# Substitutions in a minibinder against thaumatin-like protein

The target is thaumatin-like protein: MQLDSISETTAPSYFDGAGRGRCQQYNYLDFFDIFLVDGFNVPMDFSPTSNGCTKGIRCTADINGQCPNQLRAQWGCNNPCTVFRTDQYCCNSGSCGPTDLSRLFKDRCPSAYSYLKDDPTSTFTCPGGTNYRVVFCL

The starting binder is: QLIRVPEELEDGEELYVSLLRFKGRRYASARLYDADGGLLAERVFDEDGKEVDPSSFDEDSSAFFAEVRLRRTDPSKKRDDIEVV

All structures and binding effects here are model predictions, and experiments might show something different.

## The binder's fifth strand and its neighbours

What does Arg21Glu + Glu67Asp + Val85Thr do to the predicted strength of the complex?

Result: Nothing notable, so the starting binder remains the working design. Binder Asp67 keeps the backbone hydrogen bond to target Phe35 and, like glutamate, sits near the similarly charged target Asp38. Binder Glu21 only grazes target Trp75, where arginine rested, and position 85 still has no lasting contact.

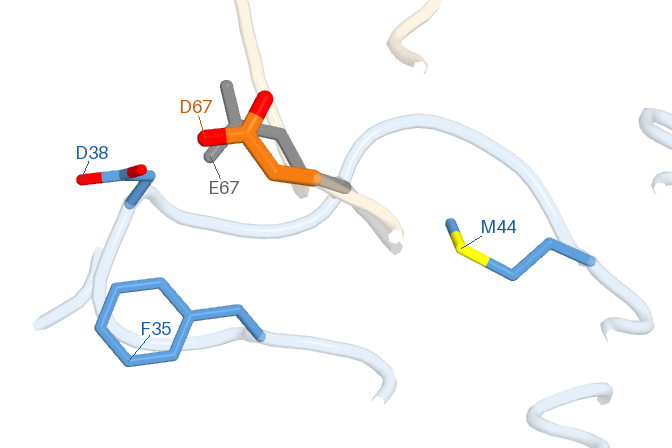
Glu67Asp, with the old side chain gray, the new one orange, and target Phe35, Asp38 and Met44 blue. Only one of the repeated predictions is pictured each time, with dashes for its possible hydrogen bonds; some don't hold up in repeat predictions, and the text doesn't count them.

Is Gln1Ile + Phe64Tyr + Val84Trp a predicted gain or loss for binding?

Result: Seemingly a loss, and the candidate is dropped. Binder Tyr64 reaches target Ala73 and the binder's N-terminal region gains contacts, but the pose shifts and binder Tyr16 leaves target Phe35. These exchanges do not clearly explain the loss.

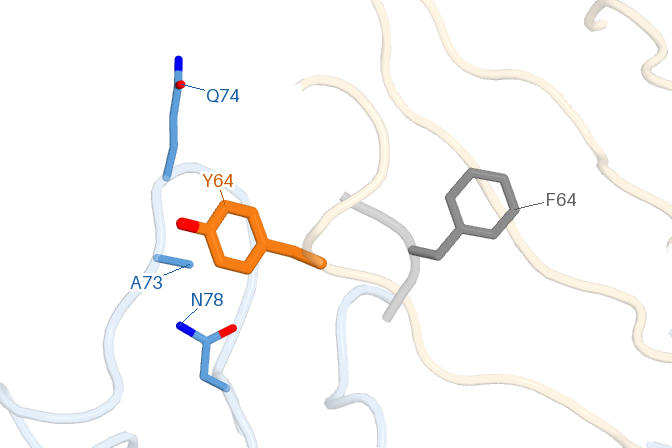
Phe64Tyr near target Ala73, Gln74 and Asn78, with the old binder overlaid on the new pose.

In the model, does Glu10Gln + Ala66Val + Leu70Ala tighten or loosen the complex?

Result: It loosens it. Binder Ala66 nestled against target Phe40 and Met44, and binder Leu70 against target Asp30 and Tyr132. The candidate docks differently, with neither replacement engaged. Valine may crowd the first site, while alanine may underfill the second.

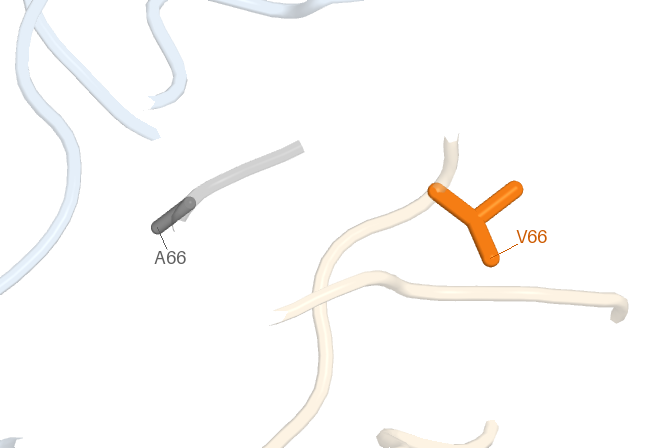
Ala66Val, with the old binder overlaid on the new pose and no target residue nearby.

Any predicted binding penalty from Val68Ile + Leu70Trp + Thr73Ile?

Result: Yes, a penalty. The binder adopts another pose, its residue 68 moving from target Phe46 and Val134 to target Tyr14. Binder positions 70 and 73 disengage, costing a backbone hydrogen bond to target Leu29. The larger side chains may not fit the original site.

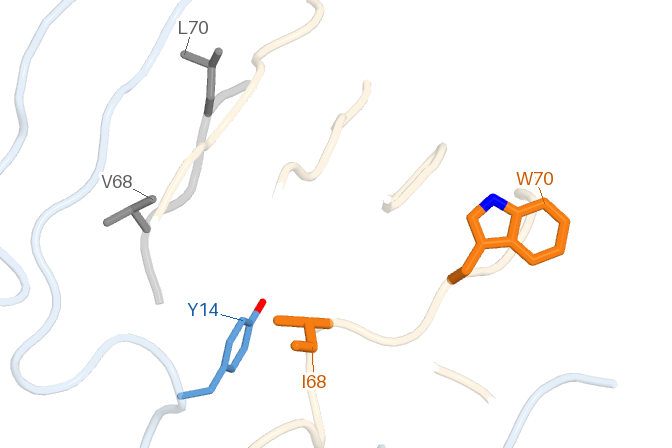
Val68Ile + Leu70Trp with target Tyr14, the old binder overlaid on the new pose.

Is Arg26Leu + Ala66Gln + Arg72Tyr predicted to strengthen or weaken binding?

Result: Predicted to weaken it. Binder Gln66 adds hydrogen bonds to the backbone of target Asn41 and Val42, but binder Leu19 loses its own bond to that asparagine, and binder Val17 leaves target Phe136. Binder Arg72's salt bridge to target Asp30 also goes. The losses may outweigh the new bonds.

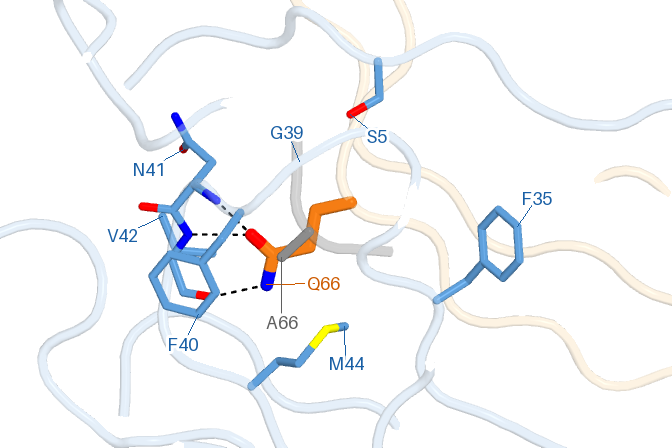
Ala66Gln among target Phe40, Asn41, Val42 and Met44.

What does Glu8Thr + Glu67Asp + Arg72His do to the strength of the modelled complex?

Result: Nothing notable, and the working design stands. Binder Asp67 again keeps its backbone bond to target Phe35. Binder His72 lacks arginine's salt bridge to target Asp30, suggesting that this charge pair is dispensable.

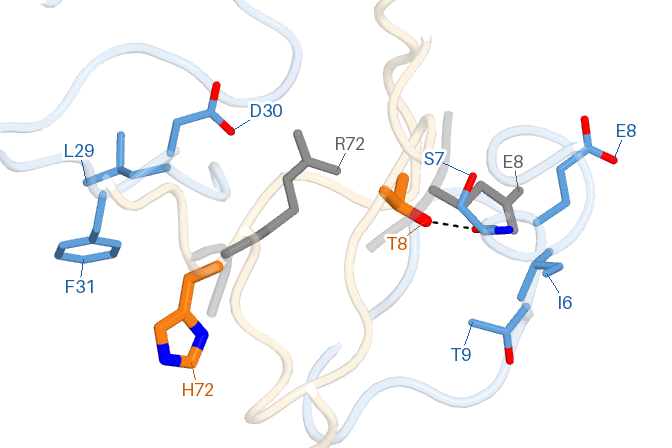
Arg72His + Glu8Thr with target Ser7, Glu8, Leu29 and Asp30.

## Hydrophobic contacts and flanking loops

Is Val5Ser + Glu10Arg + Phe65Met a gain or a loss for computed binding?

Result: Seemingly a loss. Binder Phe65 lay against target Gly39, Phe40, Ala73 and Gly76, where small residues let a flat ring approach closely. Flexible methionine may cover this patch less well, but the candidate cannot be placed reliably, so the cause is uncertain.

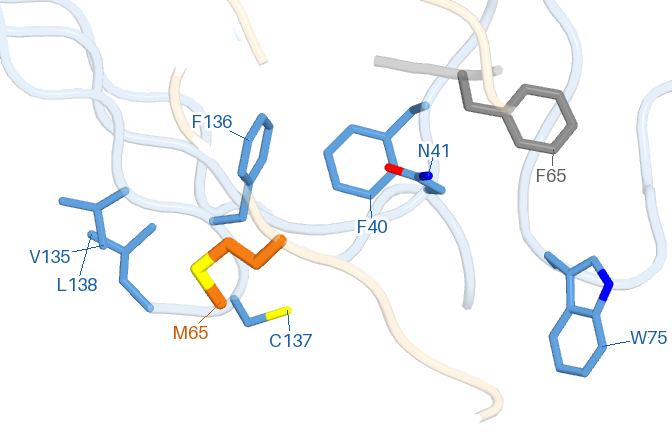
Phe65Met overlaid on the earlier pose, near target Phe40, Asn41 and Trp75.

In the model, does Leu19Asp + Arg21Tyr + Leu70Val tighten or loosen the complex?

Result: It loosens it greatly, leaving no dependable pose. Binder Leu19 sat against target Val42 and Phe136. Burying a carboxylate on that oily surface is probably costly, though the other substitutions may contribute.

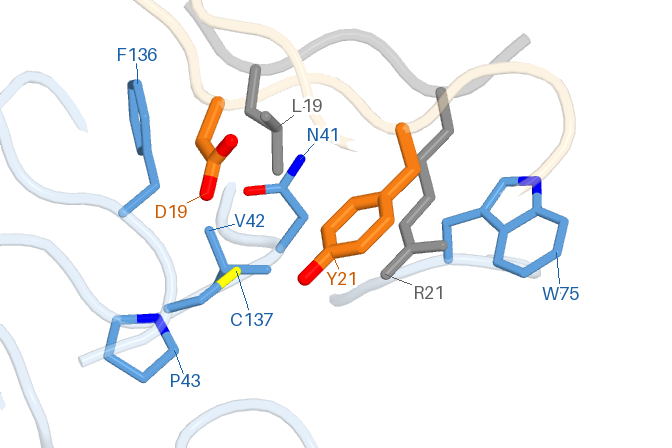
Leu19Asp + Arg21Tyr overlaid on the earlier pose, near target Val42, Trp75 and Phe136.

Any predicted binding penalty from Ala28Gly + Phe64Ile + Leu70Met?

Result: Yes, a penalty. The binder docks differently, and its Met70 lacks leucine's contacts with target Asp30 and Tyr132. Leucine's branched shape may matter, or glycine may destabilize the binder's third strand.

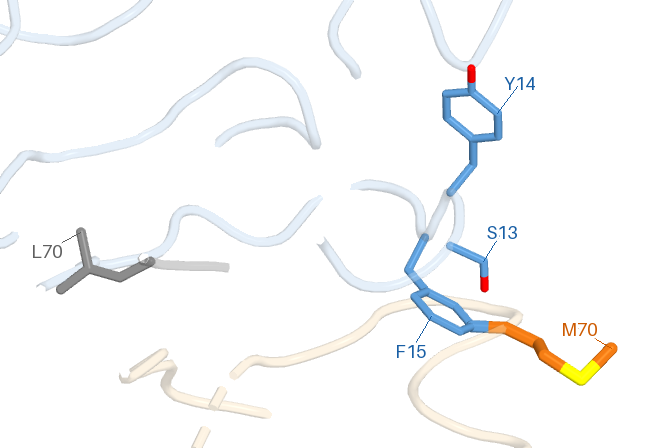
Leu70Met with target Ser13, Tyr14 and Phe15, the old binder overlaid on the new pose.

Is Arg72Thr + Thr73Val + Lys78Trp predicted to strengthen or weaken binding?

Result: Predicted to weaken it. Binder Thr72 hydrogen-bonds to target Asp30, while binder Trp78 only brushes target Leu29. Binder Val73 still meets target Phe31 but loses the backbone bond to target Leu29, which may fray the end of the strand pairing.

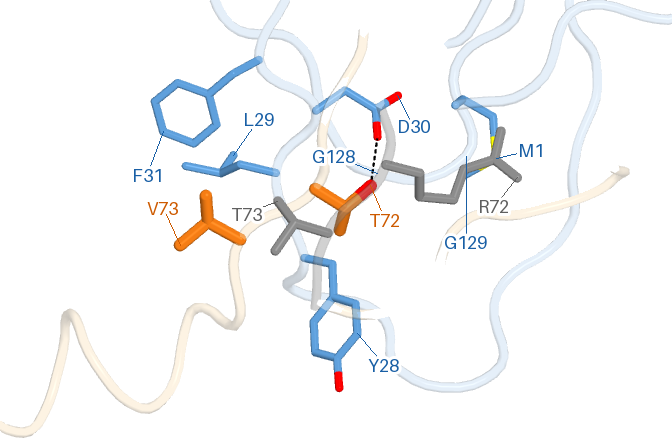
Arg72Thr + Thr73Val beside target Tyr28, Leu29, Asp30 and Phe31.

What does Val17Ile + Phe57Leu + Arg79Lys do to the predicted strength of the complex?

Result: Nothing notable, and the candidate is not kept. Binder Ile17 rests on target Phe136 as valine did, so this site seems to tolerate an extra carbon. Binder positions 57 and 79 form no lasting contact before or after.

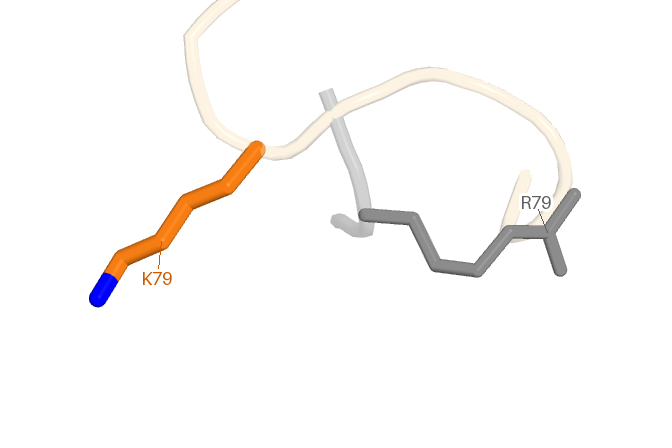
Arg79Lys, with the old binder overlaid on the new pose and no target residue nearby.

Is Glu8Phe + Val17Glu + Phe65Leu a predicted gain or loss for binding?

Result: Seemingly a large loss, with no trustworthy pose. A charge replaces the binder valine that met target Phe136, and the binder ring that covered target Gly39 and Phe40 disappears. Either change could undermine the hydrophobic interface.

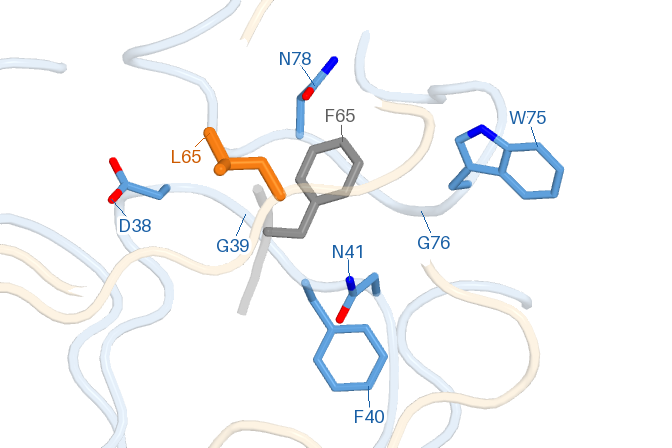
Phe65Leu overlaid on the earlier pose, near target Gly39, Phe40 and Gly76.

In the model, does Leu19Tyr + Arg21Trp + Thr73Phe tighten or loosen the complex?

Result: It loosens it. Aromatic rings replace binder side chains that already fitted against target Val42, Trp75 and Phe31, respectively. Crowding is plausible, but there is no reliable pose to confirm it.

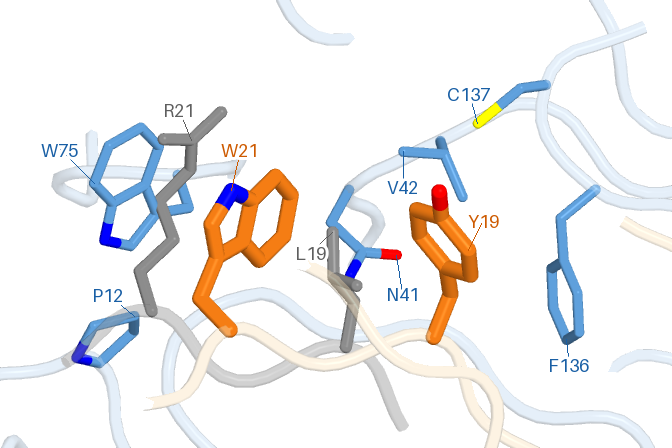
Leu19Tyr + Arg21Trp with target Asn41, Val42, Trp75 and Phe136.

## Along the target's strand edges

Any predicted binding penalty from Val17Ile + Asp80Ile + Glu83Val?

Result: None; it is a large bonus, and this candidate becomes the working design. Neither acidic residue in the binder's sixth strand engaged the target steadily. Now the pose shifts, and binder Val83 forms backbone hydrogen bonds with target Val134 and Phe136 while leaning on target Val135. Binder Ile80 skims target Tyr132 and Val134, and binder Ile17 stays on target Phe136.

Valine and isoleucine favor extended strands and suit nonpolar neighbours, which may encourage this pairing. Val17Ile also appeared in a neutral candidate, pointing toward the sixth-strand substitutions, although neither is tested alone.

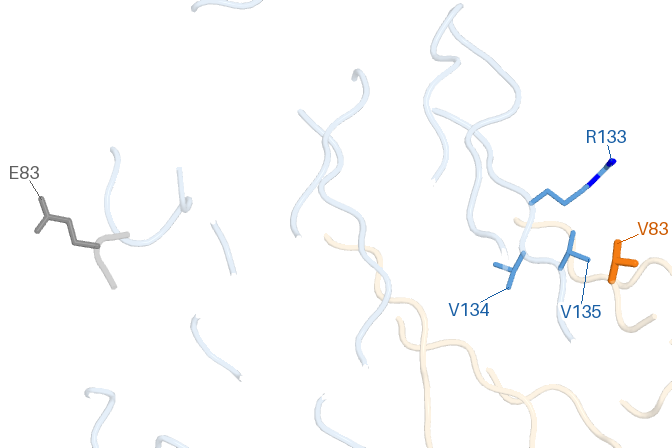
Glu83Val beside target Arg133, Val134 and Val135, with the old binder overlaid on the new pose.

Is Leu19Gln + Ala63Val + Arg69Gln predicted to strengthen or weaken binding?

Result: Predicted to weaken it sharply, so the candidate is dropped. Binder Arg69 made a backbone hydrogen bond and a salt bridge with target Asp33 and lay against target Phe35. In the candidate's different pose, its replacement does none of this. Binder Gln19 keeps leucine's contacts, though a polar amide may suit target Val42 and Phe136 poorly.

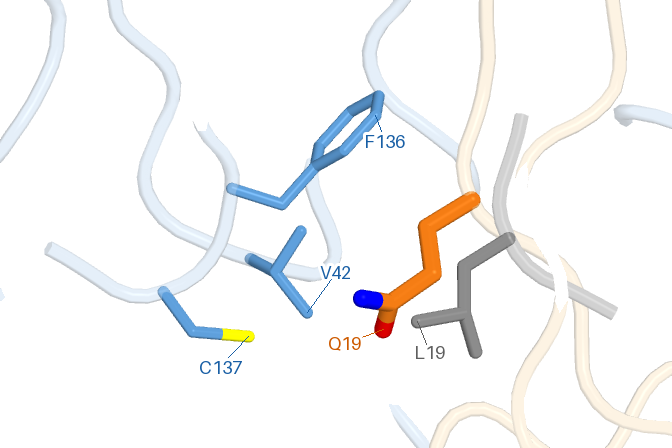
Leu19Gln near target Val42, Phe136 and Cys137, with the old binder overlaid on the new pose.

What does Glu14Gln + Arg72Ser + Asp74Arg do to the predicted strength of the complex?

Result: Strengthens it greatly, and all three substitutions join the working design. Binder Ser72 trades arginine's salt bridge with target Asp30 for a hydrogen bond. Binder residue 74 moves from target Tyr28 to Asn27, and binder Thr73 gains a hydrogen bond to that asparagine's backbone. Binder Ala66 loses contact with target Phe40, and binder Gln14 has no steady partner. A better-seated loop may explain the gain, but no single substitution can take the credit.

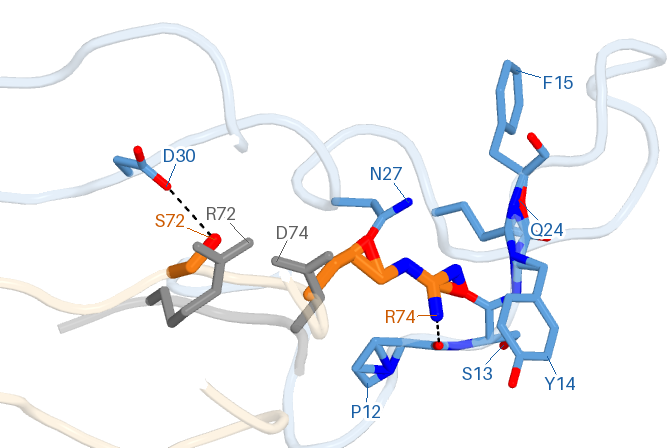
Asp74Arg + Arg72Ser with target Tyr14, Gln24, Asn27 and Asp30.

## The whole interface

The best design carries Val17Ile + Asp80Ile + Glu83Val and Glu14Gln + Arg72Ser + Asp74Arg, and is predicted to bind far better than the start, with a confidently modelled interface.

Its sequence is: QLIRVPEELEDGEQLYISLLRFKGRRYASARLYDADGGLLAERVFDEDGKEVDPSSFDEDSSAFFAEVRLRSTRPSKKRIDIVVV

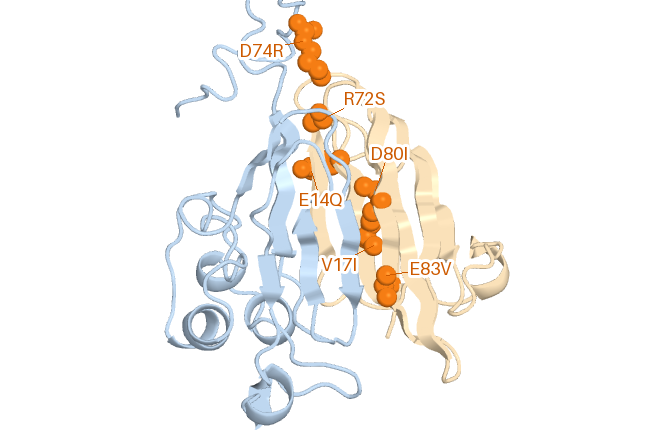
The final complex, with the target pale blue, the binder pale orange and the substituted side chains as orange spheres.

The predictions favor a binder that pairs its backbone with two target segments: the fifth strand and following loop along target Leu29 to Phe35, and the sixth strand along target Tyr132 to Phe136. On the binder, they favor branched nonpolar residues at 80 and 83 together, valine or isoleucine at 17, leucine at 19 and phenylalanine at 65. They also support keeping binder Ala66, Val68 and Leu70 at their present sizes, retaining Arg69 opposite target Asp33, and combining binder Ser72, Thr73 and Arg74.

The predictions argue against acidic residues at binder positions 17 and 19, bulky replacements at snug sites, and new side-chain contacts that come at the cost of existing backbone bonds. Because every candidate changes several residues, each single-position preference remains an inference.